Engineer: How does a small helical protein grip a surface where aromatic side chains sit among acidic ones and exposed backbone groups? That is the problem on the chi subunit of DNA polymerase III from an unclassified Mesosutterella.

The target sequence is: MQQIDFHFNVGSRLQYACLFVRKVWRMGKSVAVWSSDSARLADFNRRLWAFDDLSFIPHAMAGSKDAQEARVVLSEDPSRLPDSDVLLLLDESVPPGFEQLFERFDRVVDIVSSVPEETAAARARYKIYRKLNCPLKAYDQGSR

The starting minibinder is: DDEKEAKKILKFINDMKQFLKGIKNVASLGPGPLKKIANLVKDAIFYLKKELKELNKSSSKLAEKIEKFLFEMMIFYNKLKKRIKEMEKEEEQ

Co-folded model of the target and the binder:
Amino acid sequence: MQQIDFHFNVGSRLQYACLFVRKVWRMGKSVAVWSSDSARLADFNRRLWAFDDLSFIPHAMAGSKDAQEARVVLSEDPSRLPDSDVLLLLDESVPPGFEQLFERFDRVVDIVSSVPEETAAARARYKIYRKLNCPLKAYDQGSR
Amino acid sequence: DDEKEAKKILKFINDMKQFLKGIKNVASLGPGPLKKIANLVKDAIFYLKKELKELNKSSSKLAEKIEKFLFEMMIFYNKLKKRIKEMEKEEEQ
């Protein structure tokens, strides 16, 4: 059964995403990361190497040899994402084929900062999530 | 200068690769030597993370080589930590 977690009012989208991946990885679970924006995905990939001196999180782009040994795999193409415990979305839109895609994961996580452009796009995504027949939880991170 | 720094980083990566190749029988080592190896690998990861943070955006090829090696080192480090933890559990029995 899928659950969609929507984290909003985060301070920095990509920094929060790094901390979220760290939490999941420390639990021994796997994360698939999707974004259609290749620049954002490259930025996130670079941040994961260096955001925390004490975090040693091996991660790889889908399709590489390293992806077979990584519990954190990133892709621009949702069809290349491995089955994982968590799908992390880092995009303005929902992924193509999201209805079938989301069924492959125990949790789908969306993150949005308070930047107006991000919140505007996120409202459209939240509307789509509300129409899905699965639990949706929204978490206000503004006090953090 | 930038060329000198890149050569230093690449030499370090190559030296670490040779060191890791020299460790052929990790399974036969006790927890003390494994912890020493894990600490050396941890220090290498710290060094390369620092270099990656400080790289100019135009140094993308060097960044890719650092990232590739960081992946290999983190996989190895995590395997060492897992093995050490298993050995400590066996001692409790």
């Amino acid at each position: 059964m899928q659950q969609i977690d929507f984290h909003f009012n985060v301070g920095s989208r990509l920094q929060y995403a790094c901390l979220f991946v760290r939490k999941v990885w420390r639990m021994g679970k796997s994360v698939a990361v999707w974004s259609s924006d290749s620049a954002r995905l490259a930025d996130f990939n670079r941040r994961l190497w260096a955001f925390d001196d004490l975090s040693f999180i091996p991660h790889a782009m889908a399709g590489s040899k390293d992806a077979q040994e990584a519990r954190v795999v990133l892709s621009e193409d949702p069809s290349r994402l491995p089955d994982s415990d968590v799908l992390l979305l880092l995009d303005e839109s929902v992924p193509p084929g999201f209805e079938q895609l989301f069924e492959r994961f125990d949790r789908v996580v969306d993150i949005v900062s308070s930047v107006p452009e991000e919140t505007a796009a996120a409202r459209a995504r939240y509307k789509i999530y509300r129409k899905l027949n699965c639990p949706l939880k929204a978490y206000d991170q503004g006090s953090r | 200068d930038d060329e000198k720094e890149a050569k230093k980083i690449l030499k370090f990566i190559n030296d670490m690769k040779q060191f890791l190749k020299g460790i052929k029988n990790v399974a036969s080592l006790g927890p003390g030597p494994l912890k020493k190896i894990a600490n050396l690998v941890k220090d290498a990861i710290f060094y390369l993370k620092k270099e990656l943070k400080e790289l100019n955006k135009s140094s993308s090829k060097l960044a890719e080589k650092i990232e590739k090696f960081l992946f290999e080192m983190m996989i190895f480090y995590n395997k060492l930590k897992k093995r050490i933890k298993e050995m400590e559990k066996e001692e409790e029995q």

Analyst: Every structure and binding verdict here is computed, and none is measured. The binder's second and third helices face a target loop running from D52 to A60, with target R46, W49 and A50 on an adjoining helix. Each step mutates the template, the best design so far, and is compared with it.

Engineer: Binder L52 touches target R46 and W49, M74 lies against target W49, F56, I57 and P58, and Y77 against target F56. Do L52W, M74I and Y77D improve complementarity?

Analyst: No, predicted binding is far worse, with no reliable pose. Together they add bulk, stiffen a flexible side chain and put a charge beside an aromatic ring. Any of these could be responsible.

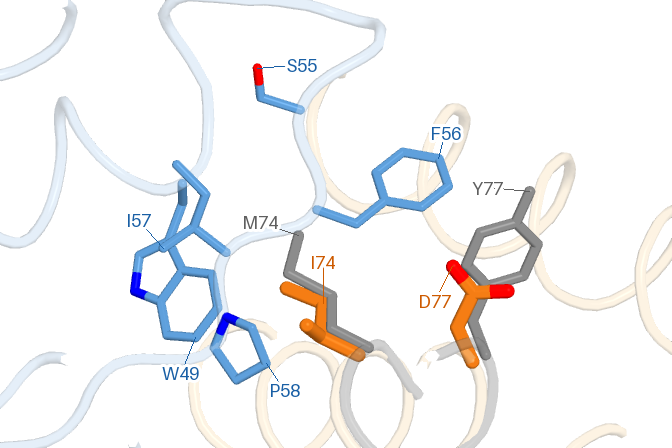
M74I and Y77D overlaid on the template's pose near target W49, F56 and P58, with old side chains gray, new ones orange and target residues blue. In every panel, a dashed line is a polar contact in that particular model; the text counts only contacts that most of the models share.

Engineer: Consider K53R and L70F. Binder K53 grazes target A50, and L70 rests on target W49. Does the pair raise, lower or preserve binding?

Analyst: It raises predicted binding and becomes the template. Binder R53 packs against target A50, hydrogen-bonds to its backbone and forms a salt bridge with target D53, while F70 stays on target W49. Arginine's broad charged tip probably suits this acidic edge, and phenylalanine offers the tryptophan an aromatic partner, but their contributions can't be separated.

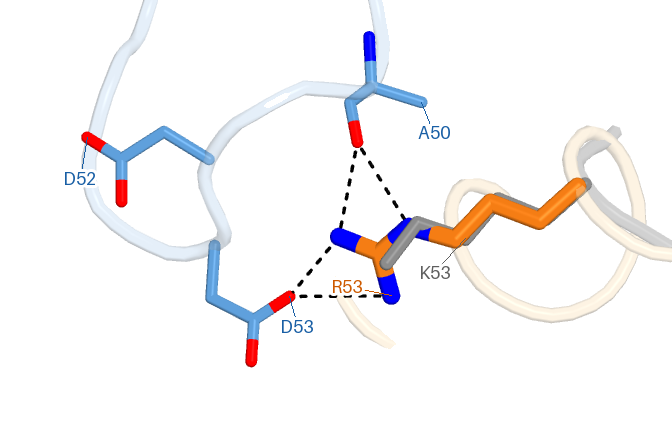
K53R beside target A50, D52 and D53.

Engineer: Binder K49 touches target A50 and hydrogen-bonds to the backbone of target D52, D53 and S55. Binder F71 contacts target W49, P58, H59, D66, E69 and A70. Is the K49N, F71K version a better binder?

Analyst: No, it is predicted to be much poorer, and no dependable complex emerges. Asparagine is probably too short for those backbone bonds, and lysine cannot fill space as a ring does.

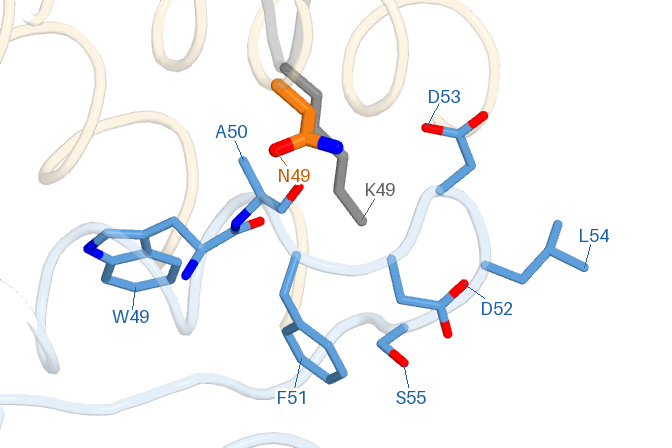
K49N overlaid on the template's pose near target D52, D53 and S55.

Engineer: Do K49Y and N56Q improve the fit? Binder K49 makes those same backbone bonds, and loop residue N56 has no lasting target contact.

Analyst: No, modelled binding drops sharply and the pose is uncertain. I suspect position 49, since tyrosine cannot donate several hydrogen bonds as lysine's ammonium group can, though N56Q isn't excluded.

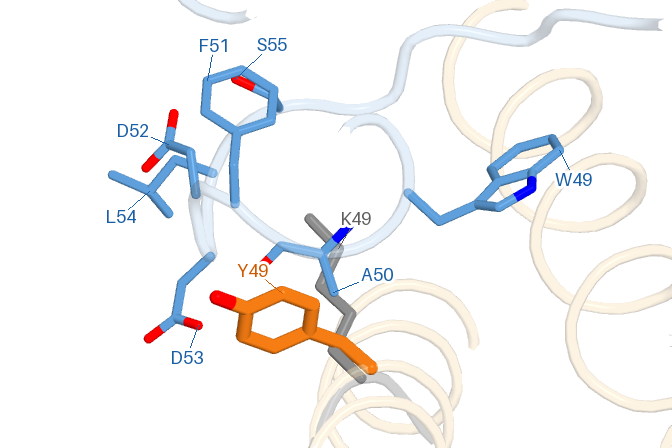
K49Y overlaid on the template's pose near target D52, D53 and S55.

Engineer: Consider S28K, in a binder loop with no steady target contact, and I75V, where the isoleucine touches target P58. Which way does binding move?

Analyst: Up, in the prediction, so both carry forward. Binder V75 still touches target P58, K28 makes no steady contact, and N78 loses its packing against target W25. A smaller branched side chain seems sufficient beside the proline, but the contacts don't explain the gain.

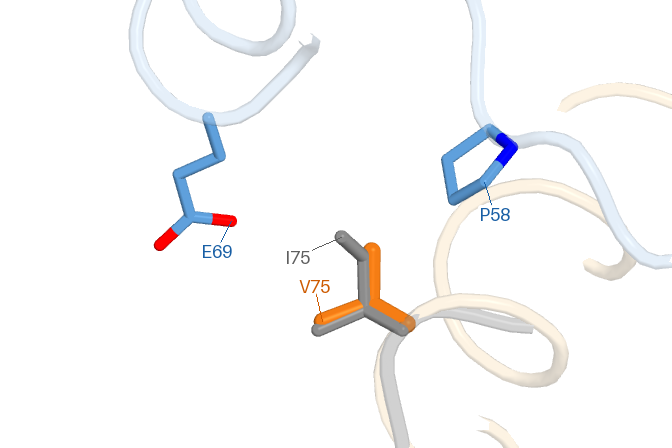
I75V beside target P58 and E69.

Engineer: Binder L55 brushes target R46, F71 sits between target W49, P58 and their neighbors, and Y77 meets target F56. Is the L55I, F71L, Y77H version better?

Analyst: No, it is expected to bind far more poorly, with no trustworthy pose. Leucine lacks phenylalanine's flat face, and histidine is smaller and more polar than tyrosine, so packing may suffer at both places.

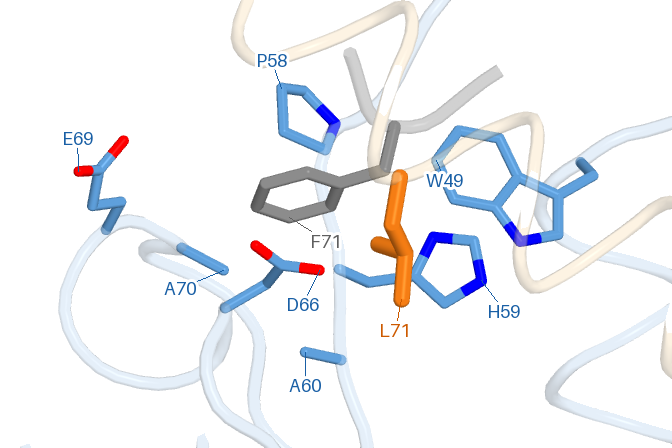
F71L with target W49, P58, H59 and E69.

Engineer: Binder K21, in the first helix, has no steady target contact, and E67 lies against target W49. Do K21A and E67M improve complementarity?

Analyst: No, computed binding is much worse, and the binder finds no settled position. Methionine would seem a reasonable neighbor for tryptophan, and the contacts offer no explanation.

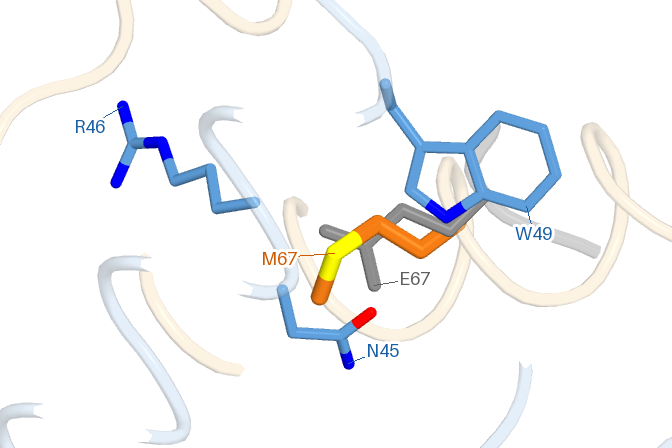
E67M with target N45, R46 and W49.

Engineer: Consider F71I, V75M and Y77V. The old residues cover the target's W49 and P58 patch, P58 itself and F56, respectively. Is binding raised, lowered or preserved?

Analyst: Lowered greatly in the model, without a credible pose. Two rings give way to small branched side chains, so hydrophobic character alone may not be enough. The longer methionine could also crowd target P58.

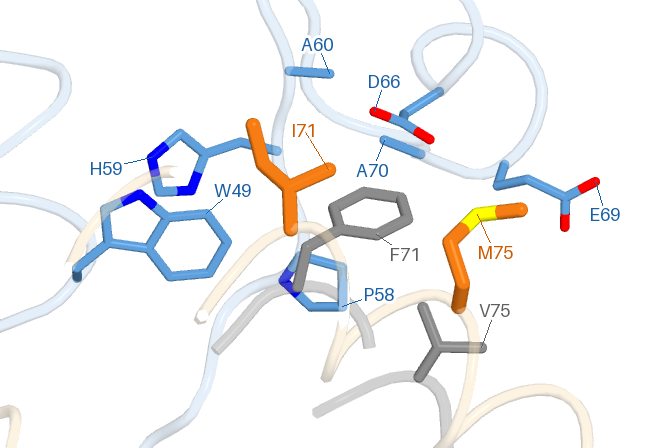
F71I and V75M with target W49, P58 and E69.

Engineer: Binder L52 packs against target R46, L55 only skims it, and F71 occupies its broad patch. Does the L52M, L55V, F71L version bind better?

Analyst: No, it is predicted to be far poorer, again with an unresolved pose. F71L is shared with an earlier loss, which casts suspicion on removing the ring without proving it.

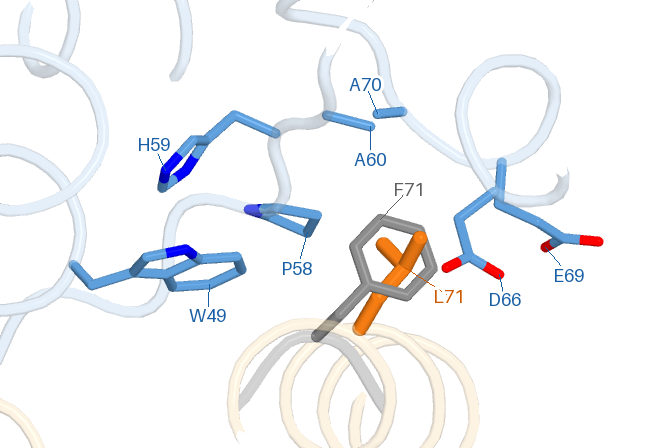
F71L with target W49, P58, D66 and A70.

Engineer: Binder I45 rests on target F56, and E67 on target W49. Do I45V and E67M improve the interface?

Analyst: No, predicted binding worsens greatly. Binder M67 reaches target N45, R46 and W49, and both V45 and K49 touch target F56. However, binder M74 loses target I57, V75 loses target P58, and Y77 loses target F56. The third helix seems to sit less snugly against the target loop.

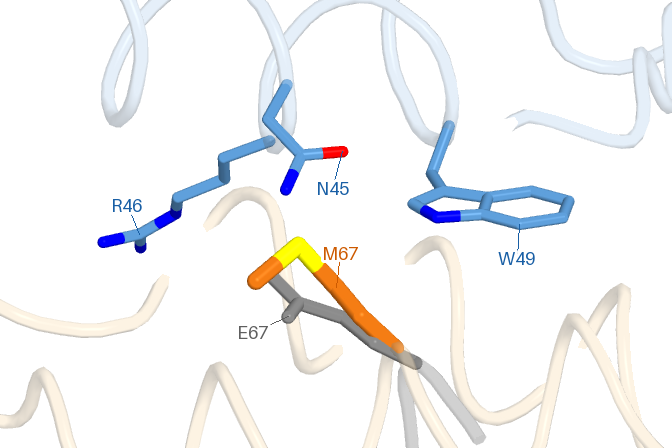
E67M beside target N45, R46 and W49.

Engineer: Consider V41T with E67M. Binder V41 has no steady target contact, while E67 touches target W49. What happens to binding?

Analyst: The model lowers it substantially. Binder M67 touches target R46 and W49, and T41 stays off the target. Binder N78 regains target W25, while F46 loses target F56. A polar threonine might disturb the binder's own packing, but that is conjecture.

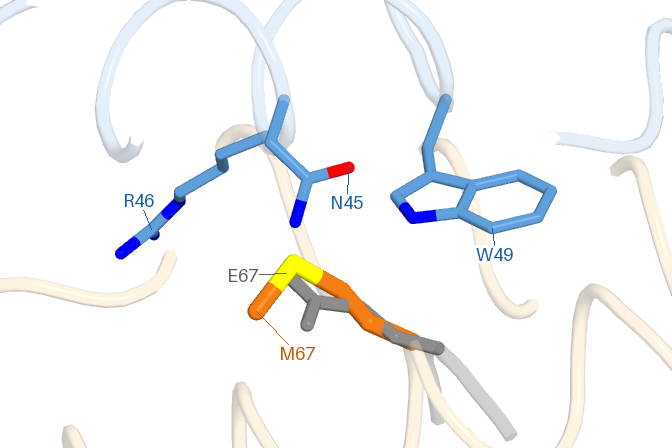
E67M with target N45, R46 and W49.

Engineer: Is a version with K50R and E67M the better binder? Binder K50 has no persistent target contact, and E67 still lies on target W49.

Analyst: No, it is expected to be much poorer. Binder M67 again meets target R46 and W49, and R50 gains no steady partner. These contacts don't account for the drop.

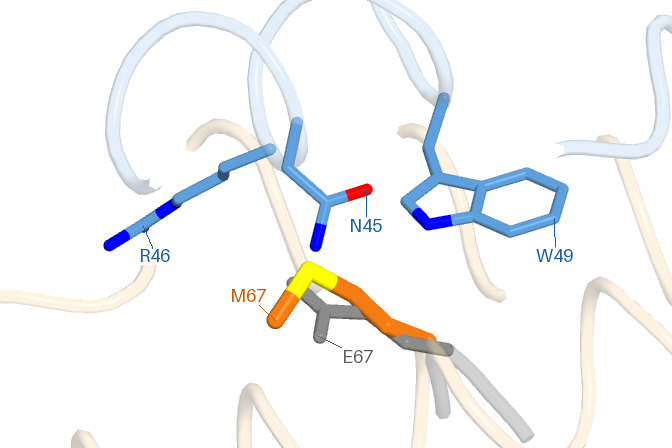
E67M near target N45, R46 and W49.

Engineer: Binder F46 touches target D53, L54 and F56, E67 touches target W49, and K82 has no steady contact. Do F46I, E67M and K82A improve complementarity?

Analyst: Yes, predicted binding improves, and this becomes the template. Binder I46 touches only target D53, M67 lies against target R46 and W49, and A82 makes no steady contact. Less bulk at 46 may let the helices settle differently. Since E67M also appears in designs that fare far worse, the credit belongs to the combination.

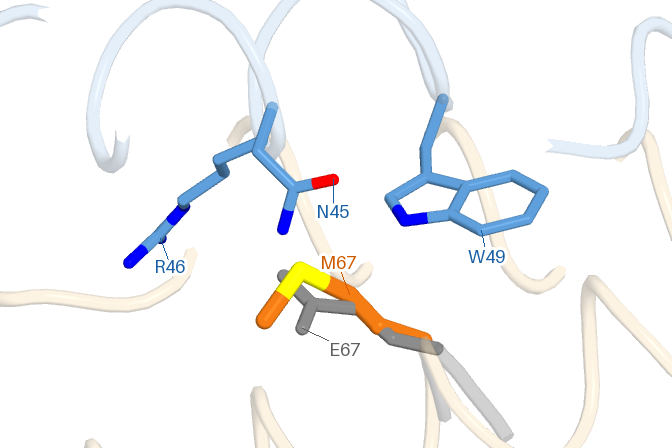
E67M alongside target N45, R46 and W49.

Engineer: Consider V75L and N78D. Binder V75 meets target P58, and N78 hydrogen-bonds to the backbone of target F56. Do they raise, lower or preserve binding?

Analyst: They lower it steeply in the prediction, leaving no reliable pose. Aspartate lacks asparagine's hydrogen-bond donor and adds negative charge near an acidic surface. Leucine's different shape may also matter.

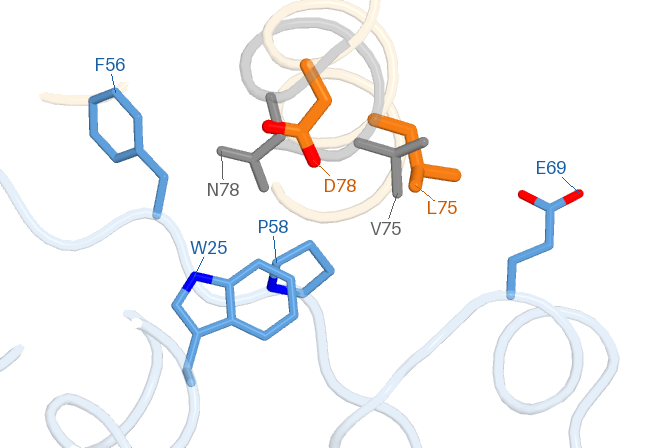
V75L and N78D with target W25, F56, P58 and E69.

Engineer: Binder I45 leans on target F56, and F71 spans the patch around target W49 and P58. Is the I45L, F71A version better?

Analyst: No, it is modelled as far poorer, with no convincing placement. Alanine would leave most of the ring's space empty, a likelier cause than exchanging isoleucine for its isomer.

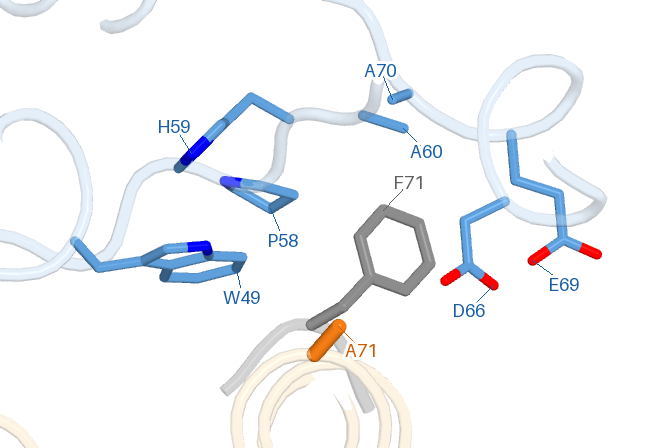
F71A with target W49, P58, H59 and A70.

Engineer: Do I45E and L55F improve the fit? Binder I45 contacts target F56, and L55 now makes a backbone hydrogen bond with target R46.

Analyst: No, expected binding falls sharply and the pose is indeterminate. Glutamate puts a charge against an aromatic ring, close to target D53, which is probably unfavorable. The bulkier phenylalanine could also reshape the binder's loop.

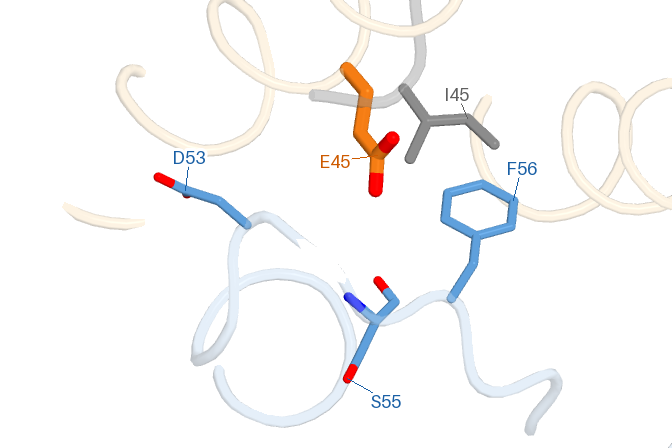
I45E with target D53, S55 and F56.

Engineer: Consider I46K, L55Q and F71N. Binder I46 touches target D53, L55 has its backbone bond to target R46, and F71 covers the patch at target W49 and P58. How does binding respond?

Analyst: It is predicted to fall a long way, with no dependable pose. Lysine might pair with target D53, but three hydrophobic side chains become polar at once, and asparagine is probably a poor substitute for the ring.

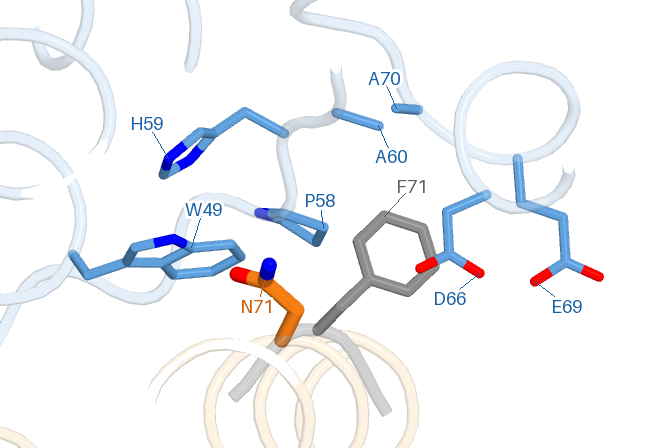
F71N overlaid on the template's pose near target W49, P58, H59 and E69.

Engineer: Which design is best overall?

Analyst: The one carrying S28K, F46I, K53R, E67M, L70F, I75V and K82A. It is predicted to bind far better than the start, with a confidently modelled interface.

Its sequence is: DDEKEAKKILKFINDMKQFLKGIKNVAKLGPGPLKKIANLVKDAIIYLKKELRELNKSSSKLAEKIMKFFFEMMVFYNKLKARIKEMEKEEEQ

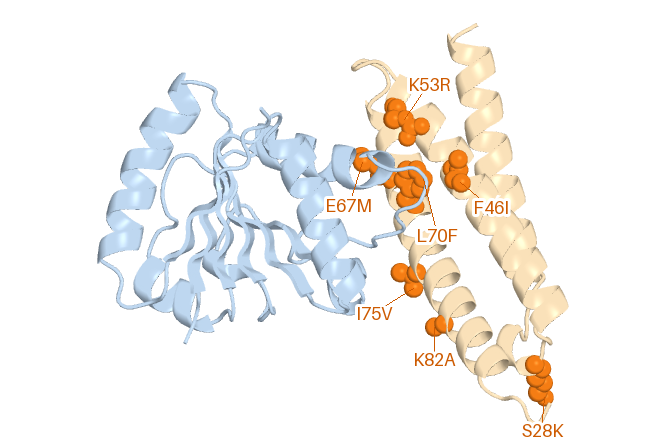
The whole final complex, with the target pale blue, the binder pale orange and side chains that differ from the start as orange spheres.

Engineer: What does this target want from a binder?

Analyst: The predictions favor hydrophobic cover for target W49, F56 and P58. Binder F71 and flexible M74 form its center, with F70 and M67 on target W49, compact V75 on target P58, and I45, Y77 and the chain of K42 on target F56.

Around that, they favor long positive side chains and hydrogen-bond donors. Binder K49 bonds to the target loop's backbone, R53 pairs with target D53, K68 pairs with target D66, and N78 bonds to the backbone of target F56. Binder L52 and L55 hold target R46 through backbone hydrogen bonds.

Because the mutations come in groups, individual roles remain inferences, and M67 is favored only alongside I46 and A82. The predictions argue against replacing binder F71, K49 or Y77, and against putting acidic side chains at binder positions 45, 77 or 78, beside target F56.